# Reading a minibinder interface on a retropepsin domain

A leucine in a loop, with a proline beside it, forms the hydrophobic landmark of this binding site. The target is a retropepsins domain-containing protein from Austropuccinia psidii MF-1, and the binder is an 80-residue miniprotein.

Target sequence: MTVCIDNSQHPLIIDSGAHCSIVATNCLDNHFPNWEKQLLPTKAKNFESASGKITSIGTIIKEIIIPHRKGNIGLNPQFVVLDDSHIQGFLLGTNYQRMYGIDIYNSRNRHITIGTNKEKKF

Starting binder: SAMVERLREENDELAERIIRLKERRQRLHPGPLSPAERALFDRLISMNYEIRKALARGTFDAAGFAAFKRLLAEEEAKDQ

Modelled complex:
Amino acid sequence: MTVCIDNSQHPLIIDSGAHCSIVATNCLDNHFPNWEKQLLPTKAKNFESASGKITSIGTIIKEIIIPHRKGNIGLNPQFVVLDDSHIQGFLLGTNYQRMYGIDIYNSRNRHITIGTNKEKKF
Amino acid sequence: SAMVERLREENDELAERIIRLKERRQRLHPGPLSPAERALFDRLISMNYEIRKALARGTFDAAGFAAFKRLLAEEEAKDQ
């Protein structure tokens, strides 16, 4: 889905197969100048990728604005920063899907709801 | 040195406290952050970053670190 981060539109991938929320360094390099100044330390996590094990560089918190005609939604997930070219931008894992109440409906009219009352469809 | 490593560990724990504070406020007030809240978290994250970079250079701003800890504690107390 398309979201707003730092006043620019970016794809957000909602990944039911990922436990953690992830962003690649190349996405940060291309779109977010001086992102390293926002880097927070991590509890050194090892991650598996197509090219082997990768250690997290740190984490970054980005406010995600999801536009909606009934009022925008703001989320503040912490993304693990990885140096992996296979990662396509910002991936929102199950950790924050559960925290924010994100449900994905795989029916003929596929959509996403956010929050417990499901008033807003995306 | 052992002192630098201890300070780094303390600063890393403060970073975890920034994260928990932001998550708590998001739960209390869903929706986009106010400009004041954005400025607050940007400032806290910047203070944490500057301390971490100074320790990597082998320097330490004790007054800056004390100011950082005080600001974070004050903001945490507002949610009590």
């Amino acid at each position: 889905m398309t979201v707003c981060i730092d006043n620019s539109q970016h794809p957000l991938i909602i990944d039911s197969g990922a436990h953690c929320s992830i962003v690649a360094t190349n996405c940060l390099d291309n779109h977010f100048p001086n992102w390293e100044k926002q880097l927070l330390p991590t509890k050194a996590k090892n991650f598996e990728s197509a090219s082997g094990k990768i250690t997290s560089i740190g984490t970054i918190i980005k406010e995600i604005i999801i536009p909606h005609r009934k009022g925008n939604i703001g989320l503040n997930p912490q993304f693990v920063v990885l140096d992996d070219s296979h990662i396509q931008g910002f991936l929102l894992g199950t950790n924050y899907q559960r925290m924010y109440g994100i449900d994905i409906y795989n029916s003929r009219n596929r959509h996403i709801t956010i929050g417990t009352n499901k008033e807003k469809k995306f | 040195s052992a002192m630098v490593e201890r300070l780094r560990e303390e600063n890393d724990e403060l970073a975890e406290r920034i994260i928990r504070l932001k998550e708590r406020r998001q739960r209390l007030h869903p929706g986009p952050l106010s400009p004041a809240e954005r400025a607050l978290f940007d400032r806290l994250i910047s203070m944490n970053y500057e301390i971490r970079k100074a320790l990597a250079r082998g320097t330490f701003d004790a007054a800056g670190f004390a100011a950082f800890k005080r600001l974070l504690a004050e903001e945490e107390a507002k949610d009590q």

Every structure and every effect on binding here is a computed prediction, with nothing measured.

The binder faces the target with two helices and their connecting loop. Each mutant carries one replacement in the binder and is compared with the parent sequence, meaning the best design so far. A replacement is carried forward only where stated.

## Helix 2 beside the target's leucine loop

Binder Arg52 hydrogen-bonds to the backbone of target Leu39. Is binding stronger or weaker with p.Arg52His?

Prediction: Much weaker. The mutant has no reliable placement on the target. Histidine is probably too short to reach the backbone as arginine does.

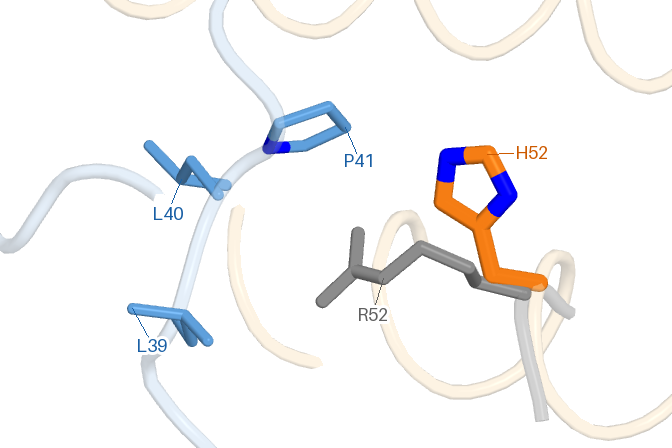
Binder p.Arg52His, with the old side chain gray, the new one orange, and target Leu39, Leu40 and Pro41 blue. Each close-up shows one of several predicted models, with close polar atoms joined by dashes; a bond that most other predictions lack is treated as absent in the text.

Binder Asn48 only grazes target Leu40 and Pro41. Is p.Asn48Asp an upgrade over the parent sequence?

Prediction: No, it is a large downgrade. No convincing complex emerges. The shape hardly changes, so the likely cost is a negative charge beside a hydrophobic patch.

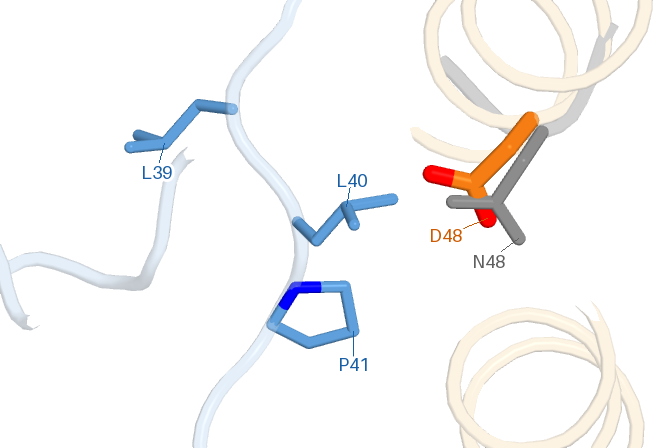
Binder p.Asn48Asp with target Leu39, Leu40 and Pro41.

## The middle of helix 1

Binder Ile19 rests against target Leu40 and Gln78. Should the p.Ile19Leu mutant bind worse than the parent sequence?

Prediction: No, it should bind better, and it becomes the parent sequence. Leu19 keeps both contacts, adds target Thr59 and Ile61, and hydrogen-bonds through its backbone to Gln78. Binder Glu16 gains contacts too, while binder Lys22 and Gln26 each lose a hydrogen bond. Removing isoleucine's branch next to the backbone may let the helix settle differently.

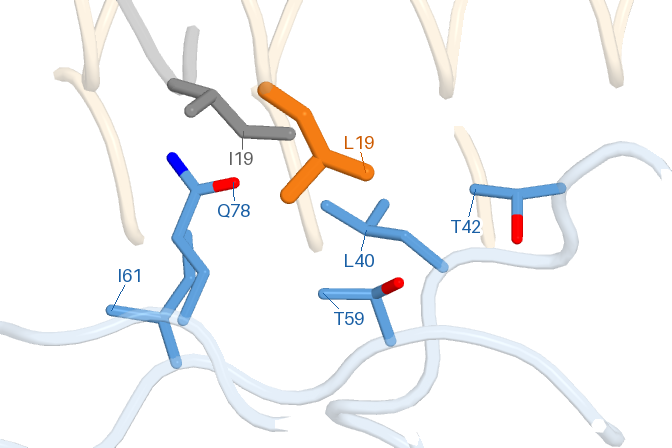
Binder p.Ile19Leu with target Leu40, Thr59, Ile61 and Gln78.

## Along helix 2

Binder Glu50 makes no lasting contact with the target. Does p.Glu50Gln make binding stronger or weaker?

Prediction: Neither; it is about the same, and the parent sequence stays. Gln50 also has no steady partner, which probably explains why losing the charge matters so little.

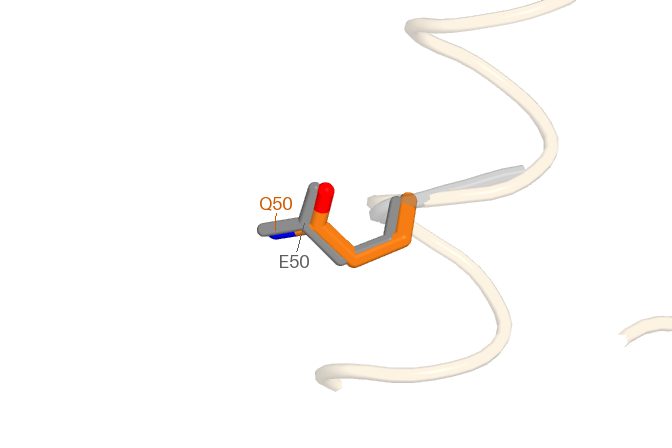
Binder p.Glu50Gln, with no target residue near enough to draw.

Binder Tyr49 lies against target Glu36 and Lys37. Is p.Tyr49Leu an upgrade for binding?

Prediction: No, it is a steep downgrade. The binder's position becomes uncertain. A broad aromatic ring may cover these long target side chains in a way leucine cannot.

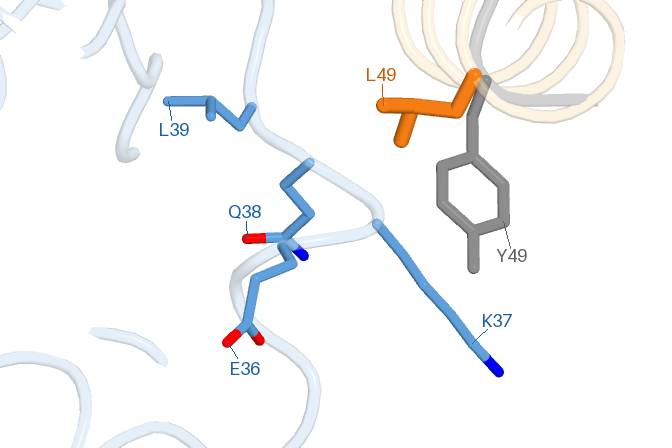
Binder p.Tyr49Leu with target Glu36, Lys37, Gln38 and Leu39.

Binder Arg38 forms a salt bridge with target Glu63. Should we expect p.Arg38Asn to bind worse than the parent sequence?

Prediction: Yes, far worse. No dependable bound arrangement appears. Short, neutral asparagine cannot make a salt bridge, which suggests that this charge pair anchors the helix.

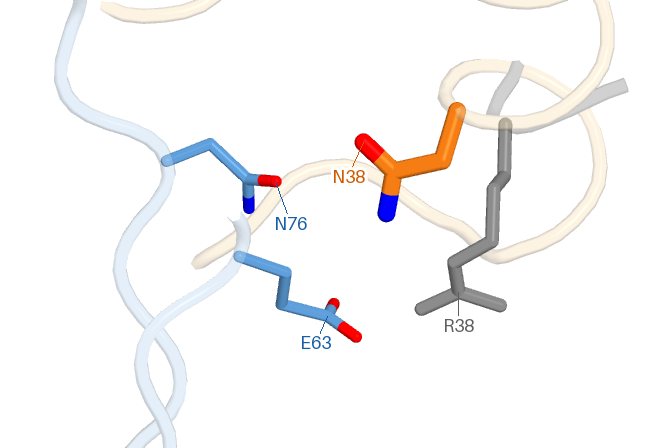
Binder p.Arg38Asn with target Glu63 and Asn76.

## Helix 1 over the target's strands

Binder Lys22 touches target Ile61 and Asn76. Stronger or weaker: the binder with p.Lys22Arg?

Prediction: Weaker. Arg22 keeps both contacts and adds a hydrogen bond to Asn76, but binder Ala15 loses target Leu40, and binder Glu16 loses target Thr42 and Lys43. The longer side chain may nudge the earlier part of the helix away.

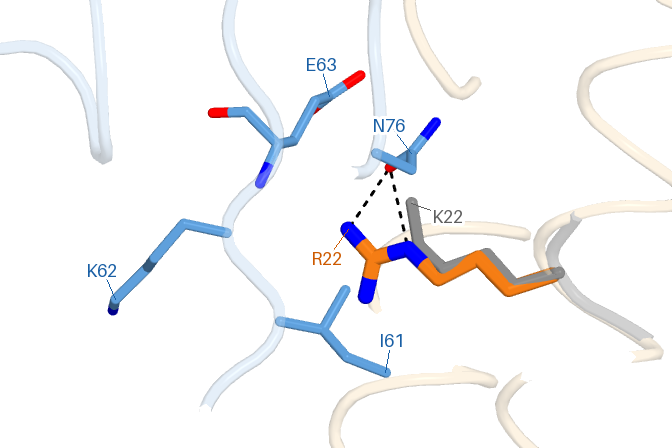
Binder p.Lys22Arg with target Ile61, Lys62, Glu63 and Asn76.

## Helix 2 at the target's helix-to-loop junction

In the current parent sequence, binder Arg52 touches target Pro41 as well as bonding to the Leu39 backbone. Is p.Arg52Leu an upgrade?

Prediction: No, it is a major downgrade. The mutant cannot be placed with confidence. Leucine could offer hydrophobic contact but no side-chain hydrogen bond. Taken with histidine, this suggests that the position needs both reach and a donor.

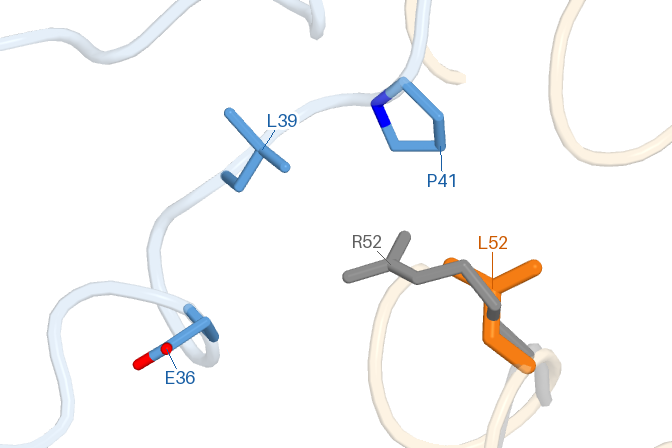
Binder p.Arg52Leu with target Glu36, Leu39 and Pro41.

Binder Asn48 now sits against target Leu40. Should p.Asn48Phe bind worse than the parent sequence?

Prediction: Yes, much worse. No trustworthy complex results. Phenylalanine might seem a natural partner for leucine, but its ring may not fit. With aspartate also disfavored, the position seems to suit something compact and neutral.

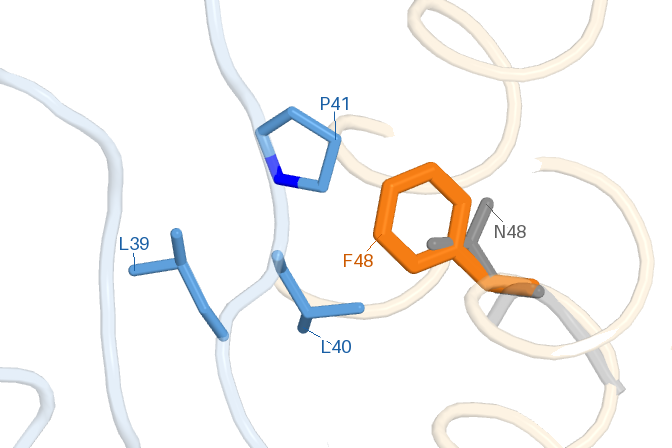
Binder p.Asn48Phe with target Leu39, Leu40 and Pro41.

The replacement p.Tyr49Gln puts an amide where the binder's ring meets target Glu36 and Lys37. Is binding stronger or weaker?

Prediction: Far weaker. The binding geometry is left unresolved. Neither polar glutamine nor hydrophobic leucine substitutes for tyrosine, so its large, flat surface is probably what counts.

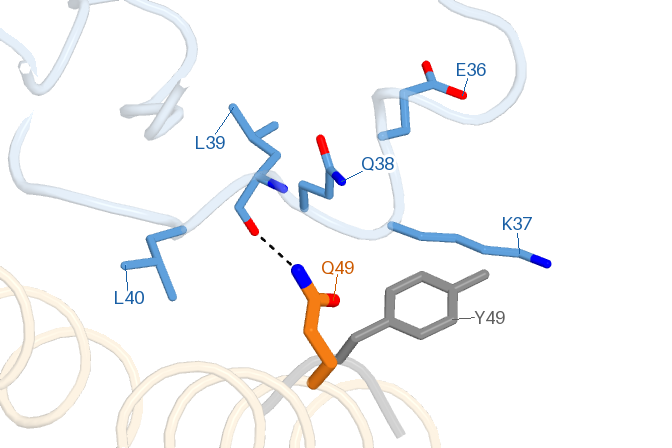
Binder p.Tyr49Gln with target Glu36 through Leu40.

## The connecting loop and the adjoining helix 1

Binder Gly31, in the loop, brushes target Gly74 and Asn76. Is p.Gly31His an upgrade over the parent sequence?

Prediction: No, it is a large downgrade. His31 makes only glancing contact with target Asn72, Ile73 and Gly74. Binder Pro32 and Lys22 gain contacts, while binder Glu16 and Ile18 lose some. Glycine may permit a loop shape that keeps helix 1 seated.

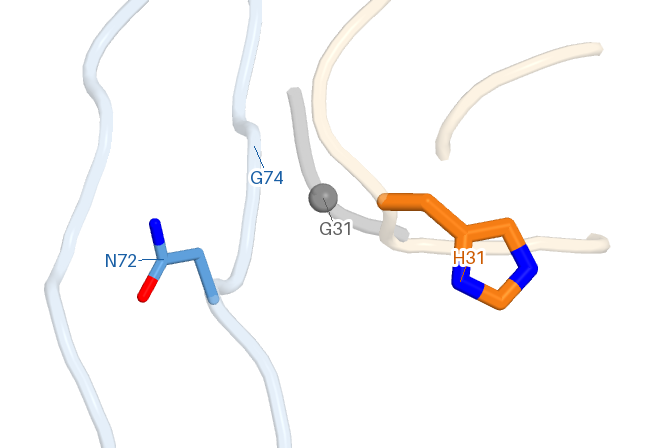
Binder p.Gly31His with target Asn72 and Gly74.

Binder Glu23, on helix 1, leans on target Met99. Would p.Glu23Lys bind worse than the parent sequence?

Prediction: Yes, far worse. The mutant finds no well-defined seat. Charge reversal may be responsible, although the methionine contact alone does not explain so large an effect.

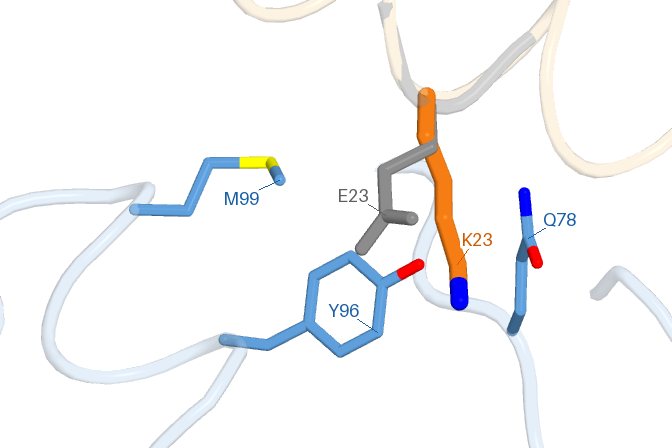
Binder p.Glu23Lys with target Gln78, Tyr96 and Met99.

Binder Leu33, in the loop, rests on target Asn76. Is the binder stronger or weaker with p.Leu33Arg?

Prediction: Weaker. Arg33 touches target Glu63 and Asn76, hydrogen-bonds to Asn76, and bonds through its backbone to Glu63. These gains do not explain the result, a reminder that more contacts need not mean a better design.

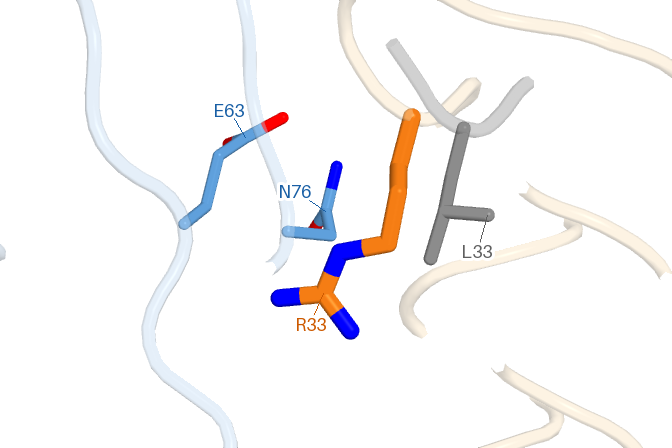
Binder p.Leu33Arg with target Glu63 and Asn76.

## The target-facing side of helix 1

Binder Glu16 contacts target Thr42 and hydrogen-bonds to the backbone of target Lys43. Is p.Glu16Phe an upgrade?

Prediction: No, it is a downgrade. Phe16 lies along target Pro41, Thr42 and Lys43, but the hydrogen bond is gone. Despite gains elsewhere, binder Ile18 loses target Leu40 and binder Arg52 loses target Pro41. An available backbone group probably suits a polar partner better than a ring.

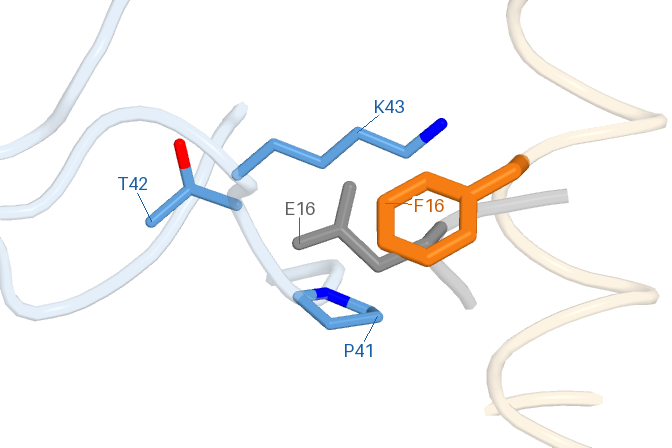
Binder p.Glu16Phe with target Pro41, Thr42 and Lys43.

Binder Leu19 nestles among target Leu40, Thr59, Ile61 and Gln78, with its backbone bonded to Gln78. Should p.Leu19Ser bind worse than the parent sequence?

Prediction: No, it should bind better, and it becomes the parent sequence. Ser19 gives up the packing, keeps the backbone bond and adds a side-chain hydrogen bond to target Gln78. Binder Glu23 also bonds to Gln78, and the backbone of binder Leu33 bonds to target Asn76.

Hydrophobic bulk therefore seems dispensable here. Both leucine and serine lack isoleucine's branch near the backbone, and serine may also make room for a polar network.

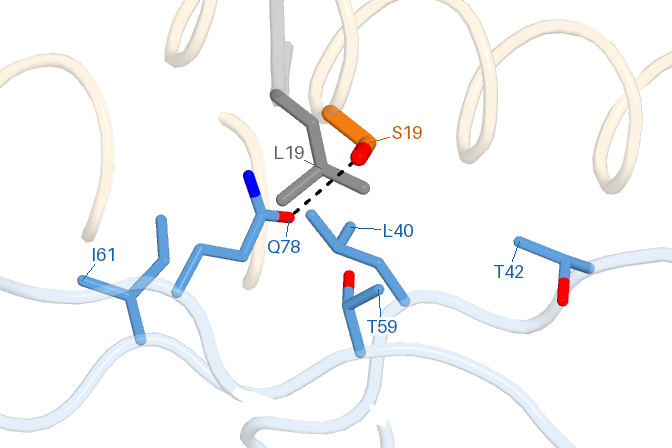
Binder p.Leu19Ser with target Leu40, Thr59, Ile61 and Gln78.

Binder Glu23 now hydrogen-bonds to target Gln78 and Tyr96 and lies against that tyrosine. Does p.Glu23Arg strengthen or weaken binding?

Prediction: It weakens it greatly. Arg23 bonds to target Gln78 but loses Tyr96, and binder Ser19 loses its backbone bond to Gln78. As with lysine, a long, positive side chain appears poorly suited to this spot.

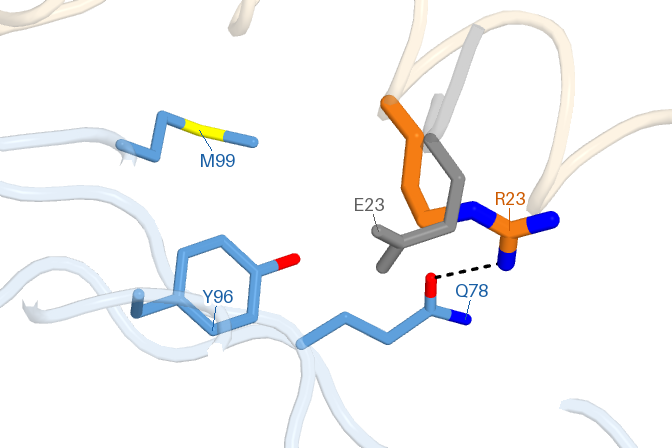
Binder p.Glu23Arg with target Gln78, Tyr96 and Met99.

Binder Lys22 touches target Ile61 and Asn76, and now hydrogen-bonds to the Asn76 backbone and to target Tyr96. Is p.Lys22His an upgrade?

Prediction: Yes, it is an upgrade, and it is carried forward. His22 keeps the packing and hydrogen-bonds to target Gln78 instead. Binder Pro30 meets target Tyr100, and binder Gly31 takes over from Leu33 in bonding to target Asn76, while binder Glu23 loses its hydrogen bonds. A compact polar ring may fit here better than the longer lysine or arginine.

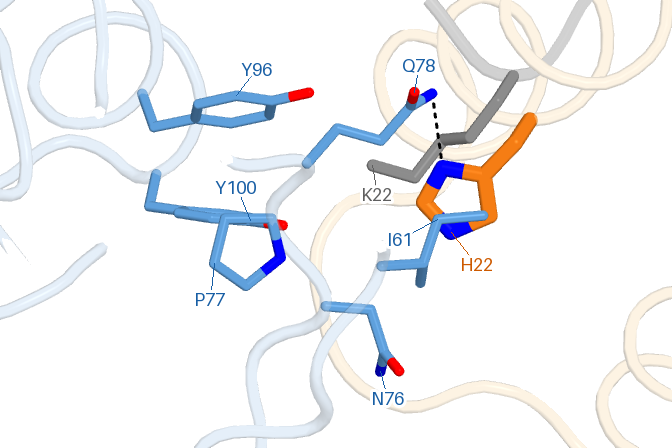
Binder p.Lys22His with target Ile61, Asn76, Gln78, Tyr96 and Tyr100.

## The whole interface

The best design overall is p.Ile19Ser/p.Lys22His relative to the start, with position 19 changed by way of leucine. It is predicted to bind far better than the starting binder, and its modelled interface is confident.

Final binder: SAMVERLREENDELAERISRLHERRQRLHPGPLSPAERALFDRLISMNYEIRKALARGTFDAAGFAAFKRLLAEEEAKDQ

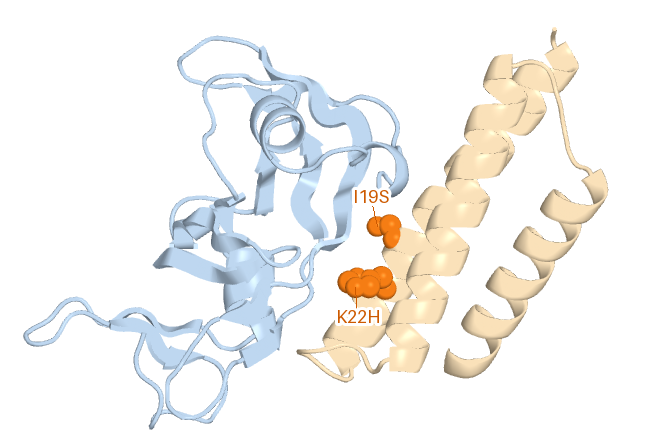
The final complex, with the target pale blue, the binder pale orange, and side chains that differ from the start as orange spheres.

On helix 1, the predictions favor compact polar side chains at binder positions 19 and 22, where serine and histidine both hydrogen-bond to target Gln78. Binder Ala15 and Ile18, with Ile45 from helix 2, cover target Leu40, though no mutant tests them.

On helix 2, they favor a long, positive Arg38 for target Glu63, an aromatic Tyr49 against target Glu36 and Lys37, and a far-reaching donor, Arg52, for the backbone of target Leu39. In the binder's loop, they favor flexible Gly31 and hydrophobic Leu33 beside target Asn76.

In the parent sequences tested, the predictions argue against positive charge at binder position 23, arginine at 22 or 33, phenylalanine at 16, and either an acid or a large ring at 48. They also counsel care with lightly touching residues such as binder Gly31 and Asn48, where a replacement can be very costly despite the sparse contacts.